# Mutations in a minibinder against a PqqD family protein

The target was a PqqD family protein from Pseudomonadota.

Target sequence: MPLVLTDRLLLASRGLVLRTCDEGVLVFDEKNGKTSLLNHQAGLVLAALSAGDGVEEAALQRAFFMKNESDVSMFNTVISSLQDAGFVTN

Starting binder sequence: SEDEAFVIIITIDGNRATAELIARDPDSDDSTTATFRFTREKGKWRITNDLFSGFSGDIEEYLDLLLSQ

Modelled complex:
Amino acid sequence: MPLVLTDRLLLASRGLVLRTCDEGVLVFDEKNGKTSLLNHQAGLVLAALSAGDGVEEAALQRAFFMKNESDVSMFNTVISSLQDAGFVTN
Amino acid sequence: SEDEAFVIIITIDGNRATAELIARDPDSDDSTTATFRFTREKGKWRITNDLFSGFSGDIEEYLDLLLSQ
């Protein structure tokens, strides 16, 4: 029986300005003035977080399905990369 | 397009830039991360870590795109 022992809420960091382009998602971080380009996969996850007041991690994982369905490690890596870049907080 | 990478994050900070590319390892469930660092000199980007050269062409094009924003 699967249990959710910790309900972790993920949020996009404050001060991000996102713009979709053909190569992915452009991100301007007002906090430090840096501009980034994310590929579509990472960028779409960030855009989903930016649209609301935060998203439960399990719900975010389910919403994307990750075409392979077996790739929990891929989702975790995307989230960790976005956190390391300063785009996602919990 | 980086067909093998499922995470690509390219960041420009003035005359410095970084690129992080993460791909699945074809031989395991692990992922492989490549990080490139660039310095812009006289309008051109030069890779500055690990002395890797010659394979950064697509990344340099993305850096120029970011500068045009």

All structures and binding effects described here were computed, and none was measured.

## The first strand and the helix

Candidate 1, I9Q+D29A+L65A+L66F, yielded a far looser predicted binder than the starting design, which remained the incumbent. Binder Ile9 had rested against target Leu38 and Ser81, and the helix leucines against target Glu23, Leu26, Ser36 and Leu37, while binder Asp29 only grazed target Ser73. No reliable complex emerged. Disturbed hydrophobic packing was a plausible cause, but no single mutation could be blamed.

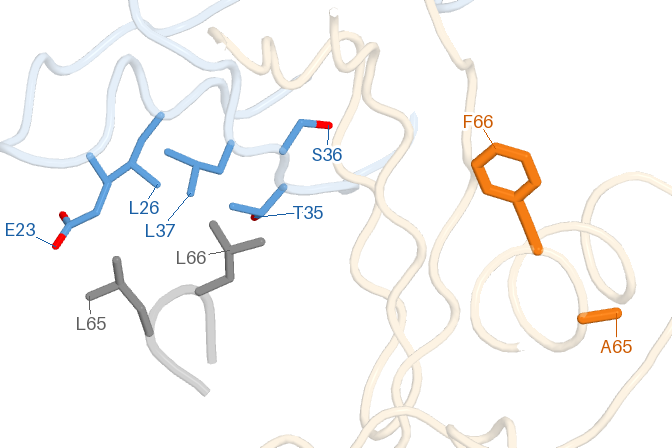
L66F and L65A overlaid on the earlier pose, with old side chains gray, new ones orange, and target Glu23, Leu26 and Leu37 blue. Each close-up shows one of several predicted models, with close polar atoms joined by dashes; a bond that most other predictions lack is treated as absent in the text.

Against the target, candidate 2, the I8M form, was predicted to perform better than the incumbent. Binder residue 8, in the first strand, kept its backbone pairing and packing with target Asn39, and methionine also reached target Leu37. Its longer, flexible side chain probably covered a nonpolar surface that branched isoleucine had missed. Binder Phe6 also gained a backbone hydrogen bond to target Gln41, and binder Leu66 met target Thr35. I8M was carried forward.

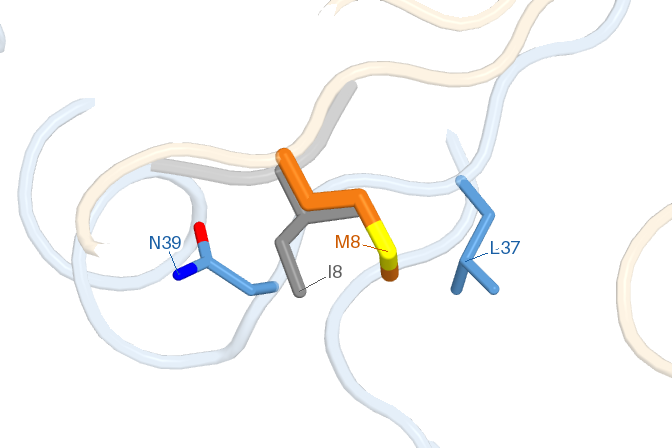
I8M beside target Leu37 and Asn39.

Candidate 3, the V7Y+M8R+I12V+Y62F variant, showed greatly reduced predicted binding. Binder Val7 had touched target Val78, binder Ile12 had paired with the backbone of target Thr35, and binder Met8 and Tyr62 had shared target Leu37. The variant could not be placed with confidence. A charge beside that leucine may have been costly, although it was not tested alone.

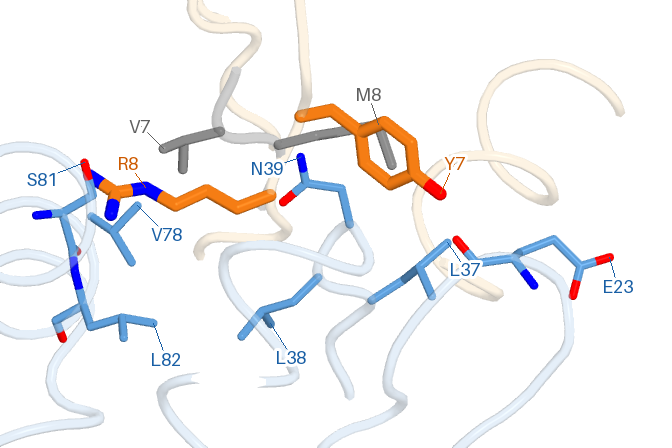
M8R and V7Y overlaid on the earlier pose, near target Leu37, Asn39 and Val78.

I9L, applied as candidate 4, yielded a looser predicted binder. Leucine kept target Leu38 but exchanged target Ser81 for Phe87. Binder Met8 gained target Ala42, Val78 and Ser81, while binder Phe6 lost its backbone hydrogen bonds and its contact with target Thr77. Moving the side chain's branch point apparently shifted the strand in this background.

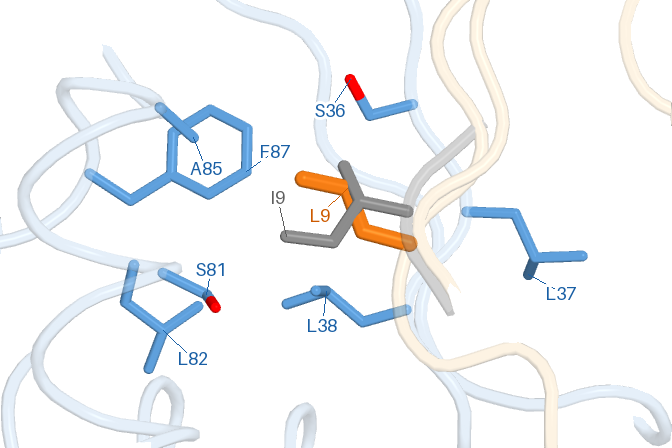
I9L among target Leu38, Ser81 and Phe87.

The F6L+T11A+I12G+R24Q form, candidate 5, performed far worse than the incumbent in prediction. No dependable binding mode remained. Binder Phe6 had covered target Met74, Thr77 and Val78, and binder Thr11 had hydrogen-bonded to target Ser36, whereas binder Arg24 had no consistent partner. Alanine removed a hydroxyl, and flexible glycine may have weakened the strand's pairing with target Thr35.

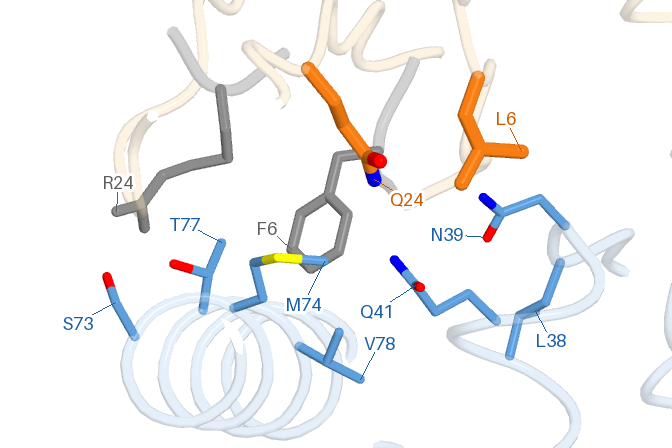
F6L and R24Q overlaid on the earlier pose, near target Met74, Thr77 and Val78.

Candidate 6, F6N+V7N+D13G+L65M, showed sharply reduced modelled binding. Binder Phe6 and Val7 had shared target Val78, while binder Asp13 and Leu65 had touched target Lys34 and Glu23, respectively. The new placement was too uncertain to interpret, but polar asparagines were probably poor substitutes against the nonpolar face of the target helix.

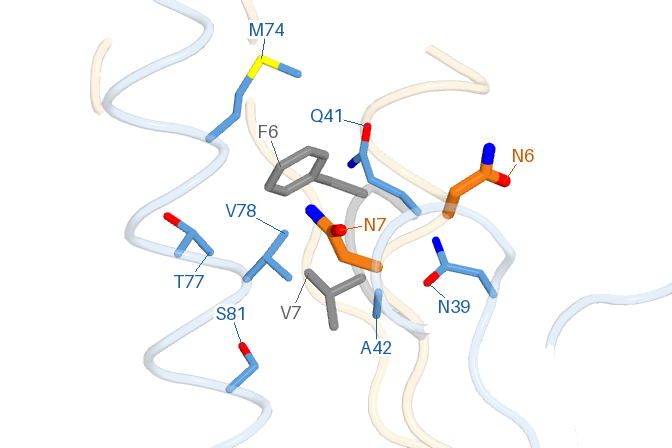
F6N and V7N overlaid on the earlier pose, near target Asn39, Met74 and Val78.

I9T+I12M+I22R+L66I, candidate 7, yielded a much looser predicted binder. It put a hydroxyl where binder Ile9 had met target Leu38, and a charge where second-strand Ile22 had met target Thr77. It also reshaped binder residues 12 and 66, both next to target Thr35. With no credible complex, the cost of the added polarity remained an inference.

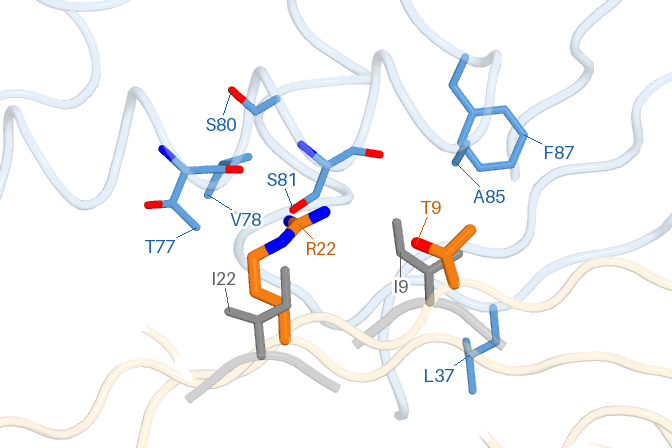
I9T and I22R overlaid on the earlier pose, near target Thr77, Ser81 and Phe87.

## The start of the first strand and nearby positions

Against the target, the F6Q form, candidate 8, was computed to perform worse than the incumbent. Glutamine preserved the backbone hydrogen bonds to target Asn39 and Gln41 and still touched target Met74, but no longer packed against target Gln41, Thr77 or Val78. A salt bridge gained between binder Arg24 and target Asp71 did not compensate. This single mutation suggested that nonpolar coverage of the target helix mattered.

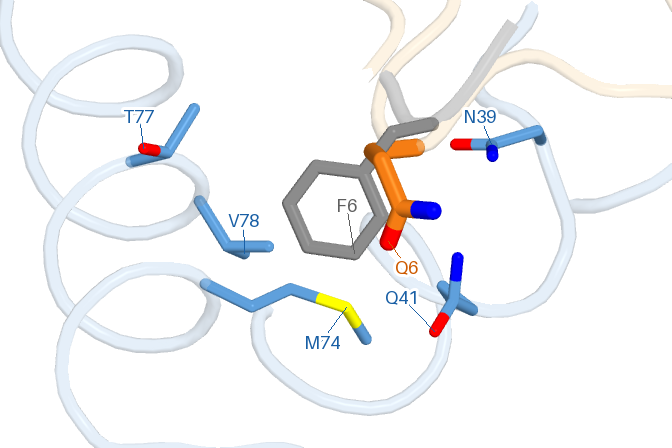
F6Q beside target Met74, Thr77 and Val78.

The V7P+R24K+L65I+L66A variant, candidate 9, showed reduced predicted binding. Binder Pro7 lost target Val78, and binder Ala66 was too short to retain leucine's packing around target Leu37. Binder Phe6 lost its backbone hydrogen bonds, perhaps because proline distorted the strand. Binder Ile65 kept target Glu23, and gains that included a salt bridge from binder Lys24 to target Asp71 were insufficient.

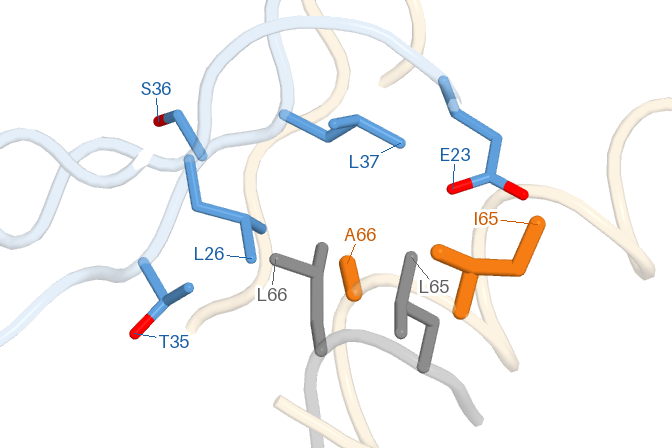
L66A and L65I beside target Glu23, Leu26 and Leu37.

A5V, applied as candidate 10, yielded a binder predicted to be about equivalent to the incumbent. In the loop before the first strand, alanine and valine both merely brushed target Asn39, so the extra methyl groups found little to cover. Binder Phe6 lost its hydrogen bond to target Gln41 without evident cost. The mutation was not kept.

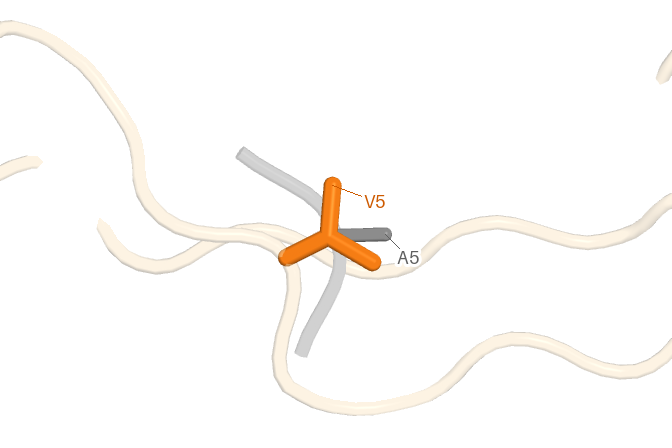
A5V, with no target residue close enough to draw.

Candidate 11, the D29M form, performed on a par with the incumbent in prediction and was set aside. This third-strand position only skimmed target Ser73, whether charged or nonpolar. A new backbone hydrogen bond from binder Ala5 to target Asn39 brought no clear benefit.

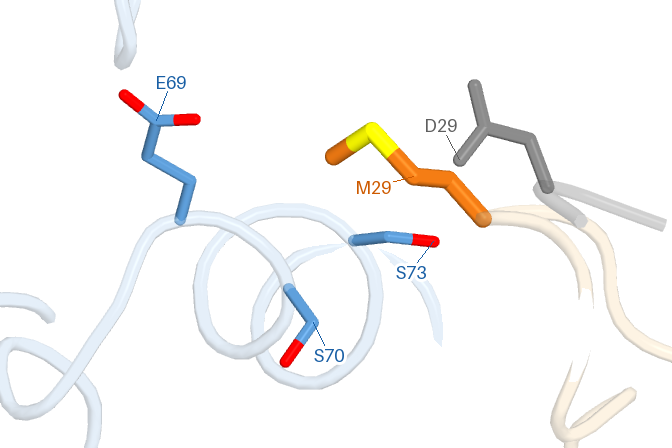
D29M near target Glu69, Ser70 and Ser73.

Candidate 12, V7T+I10N+T11S+D13Q, showed greatly reduced computed binding. The replaced first-strand residues had contacted target Val78, Leu37, Ser36 and Lys34, and no trustworthy arrangement was found without them. Binder Ile10 had bonded to target Leu37 through its backbone, so asparagine, a poorer strand former, may have acted by destabilizing the binder itself.

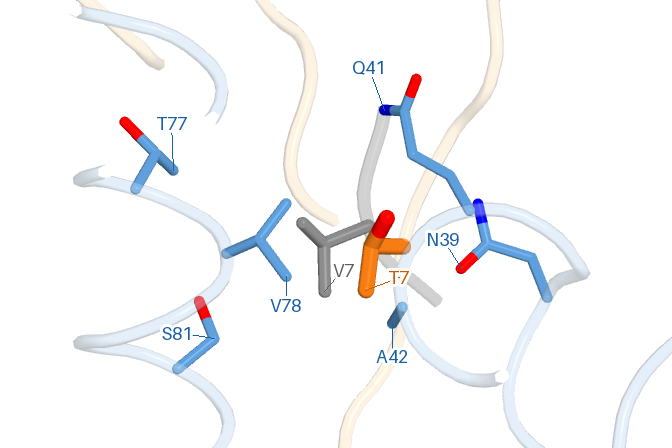
V7T overlaid on the earlier pose, near target Ala42, Val78 and Ser81.

A5N, candidate 13, yielded a predicted binder roughly equal to the incumbent and was not retained. The loop residue traded a marginal contact with target Asn39 for one with target Met74. Binder Phe6 gained packing against target Asn39 but lost target Met74, Thr77 and the Gln41 hydrogen bond. The contacts did not explain why these losses were tolerated.

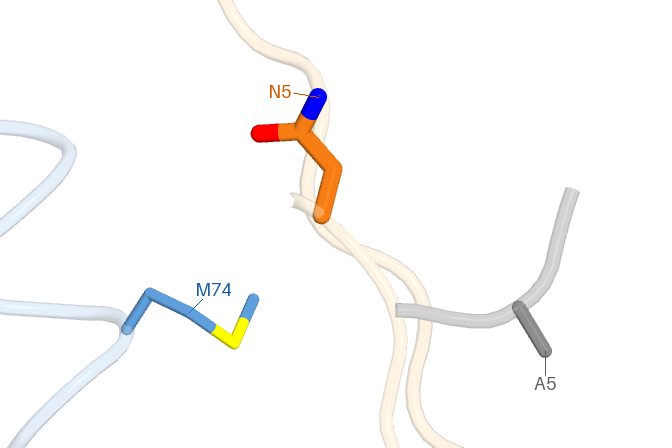
A5N near target Met74, with the old binder overlaid on the new pose.

## The sheet face and its flanking contacts

Against the target, candidate 14, the V7F+I9L+E20K+S31L form, was predicted to perform better than the incumbent. Where binder Val7 had reached only target Val78, Phe7 lay among target Leu38, Ala42, Val78, Ser81 and Leu82, a largely nonpolar pocket suited to an aromatic ring. Binder Leu9 again exchanged target Ser81 for Phe87. At previously unengaged binder positions, third-strand Leu31 met target Thr77 and second-strand Lys20 grazed target Ser81 and Asp84. Binder Arg24 regained its salt bridge to target Asp71.

Because I9L alone had been unfavorable, the filled pocket was a plausible source of the gain, but V7F was never isolated. All four mutations were carried forward.

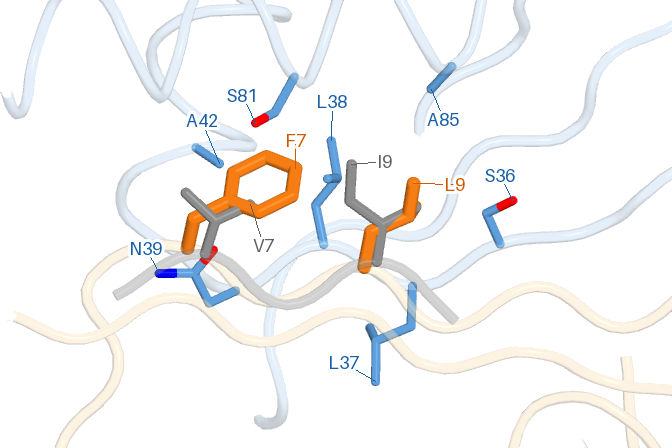
V7F and I9L beside target Leu38, Ala42 and Ser81.

The T11V+I22L+Y62E+L66M variant, candidate 15, showed far weaker predicted binding than the new incumbent. Binder Val11 lacked the hydroxyl for the bond to target Ser36, and binder residue 22 moved from target Thr77 to Met74. In the binder helix, Glu62 lost tyrosine's contacts with target Glu23 and Leu37, possibly through repulsion between the acids. Binder Met66 left the target strand around Ser36 for Glu23. These costs could not be separated.

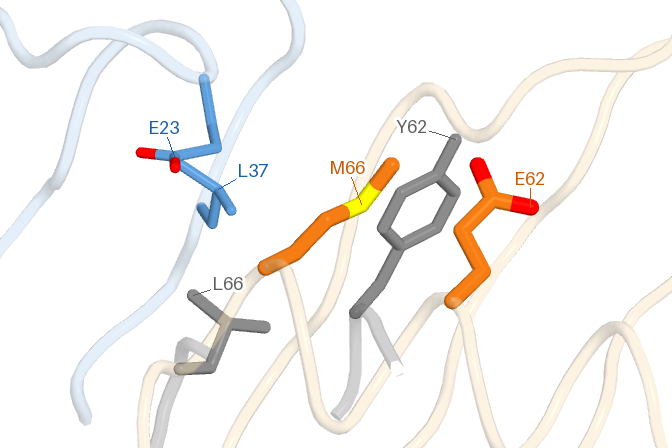
L66M and Y62E near target Glu23 and Leu37, with the old binder overlaid on the new pose.

F6L+F7Y+L65K+L66T, applied as candidate 16, yielded a far looser modelled binder. Binder Leu6 retained phenylalanine's contacts, and binder Tyr7 stayed in the pocket, losing target Val78 but hydrogen-bonding to the backbone of target Ser81. Binder Lys65 found no lasting partner, despite the opposite charge of target Glu23, and binder Thr66 left target Thr35, Ser36 and Leu37 for Glu23. Lost helix packing seemed a likely contributor, although the salt bridge to target Asp71 also disappeared.

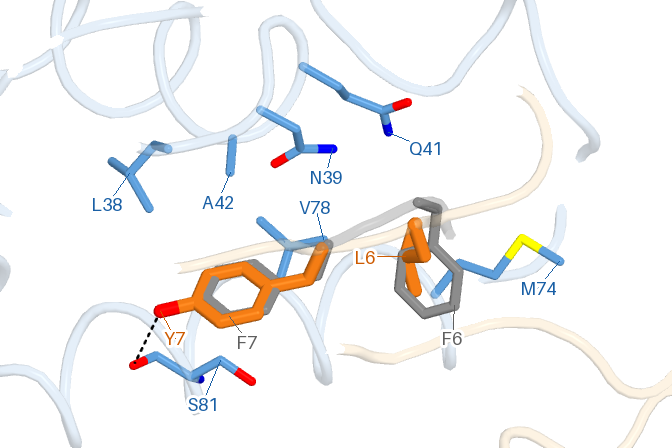
F7Y and F6L among target Leu38, Met74, Val78 and Ser81.

## The second strand and the interface rim

Candidate 17, the I22V form, was computed to perform on a par with the incumbent and was not adopted. Valine still reached target Thr77, and binder Leu31 added a contact with target Ser73. Isoleucine's extra carbon appeared dispensable.

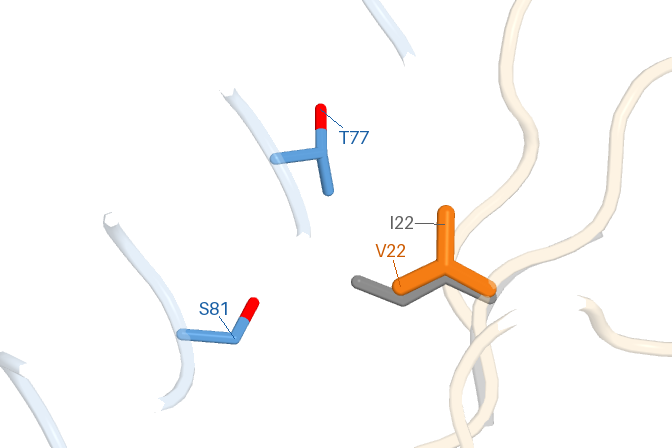
I22V beside target Thr77 and Ser81.

Candidate 18, A5Y+L9I+R24E+L65I, showed reduced predicted binding. Binder Glu24 replaced the salt bridge to target Asp71 with a close pair of negative charges, a likely penalty. Binder Ile9 exchanged target Phe87 for Ser81 and Leu82, while binder Phe7 lost target Leu38, suggesting that these neighbors competed for space. Binder Tyr5 only brushed target Phe64 and Phe65, and binder Ile65 kept target Glu23.

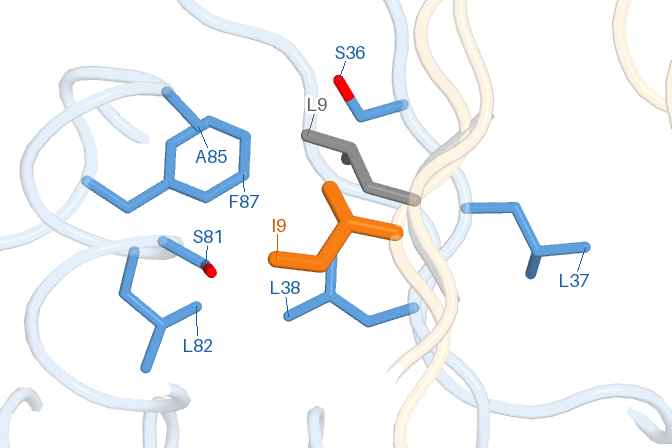
L9I among target Leu38, Ser81, Leu82 and Phe87.

L51D, applied as candidate 19, yielded a binder predicted to be about equivalent to the incumbent. Neither leucine nor aspartate at this loop position engaged the target consistently, which probably explained the indifference to charge. The mutation was not kept.

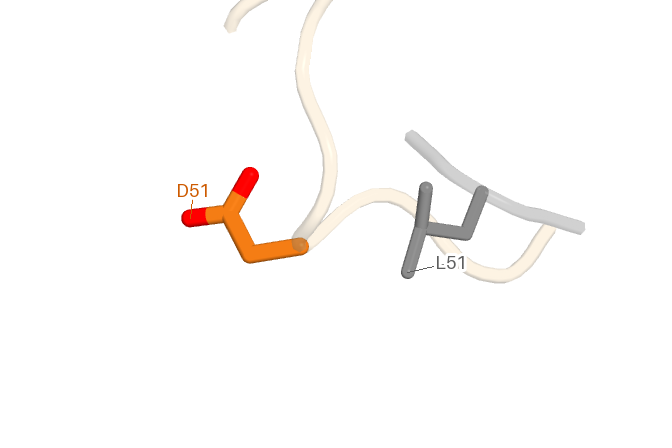
L51D, with the old binder overlaid on the new pose and no target residue close enough to draw.

## The whole interface

The best design overall was candidate 14, which carried V7F+I8M+I9L+E20K+S31L relative to the start. It was predicted to bind better than the starting design, with a confidently modelled interface.

Final binder sequence: SEDEAFFMLITIDGNRATAKLIARDPDSDDLTTATFRFTREKGKWRITNDLFSGFSGDIEEYLDLLLSQ

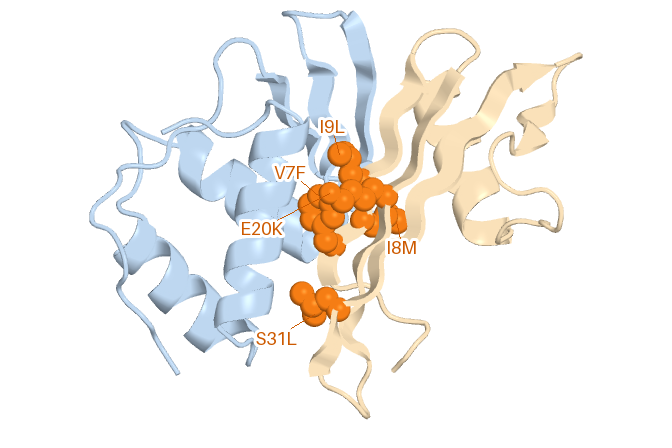
The final complex, with the target pale blue, the binder pale orange and side chains that differ from the start as orange spheres.

The predictions favored a binder strand whose residues 8, 10 and 12 paired with the backbone of target Asn39, Leu37 and Thr35, supported by hydrophobic side chains. Single mutations supported methionine over isoleucine at binder position 8 and phenylalanine over glutamine at position 6. Binder Phe7, in the pocket around target Leu38 and Val78, was favored as part of a group with Leu9, Lys20 and Leu31. The preferred aliphatic shape at position 9 may have depended on its neighbors.

Around that core, the favored binder held its helix residues Tyr62, Leu65 and Leu66 against the target's Glu23 and Leu37 surface. It offered a Thr11 hydroxyl to target Ser36, acidic Asp13 to target Lys34, basic Arg24 to target Asp71, and isoleucine or valine at position 22 to target Thr77. Binder positions 5, 29 and 51 tolerated the single mutations tried. On evidence mostly from combined mutations, the predictions disfavored polar replacements in the hydrophobic core, proline or glycine in the pairing strand, small or polar residues at binder positions 65 and 66, and acids facing target Asp71 or Glu23.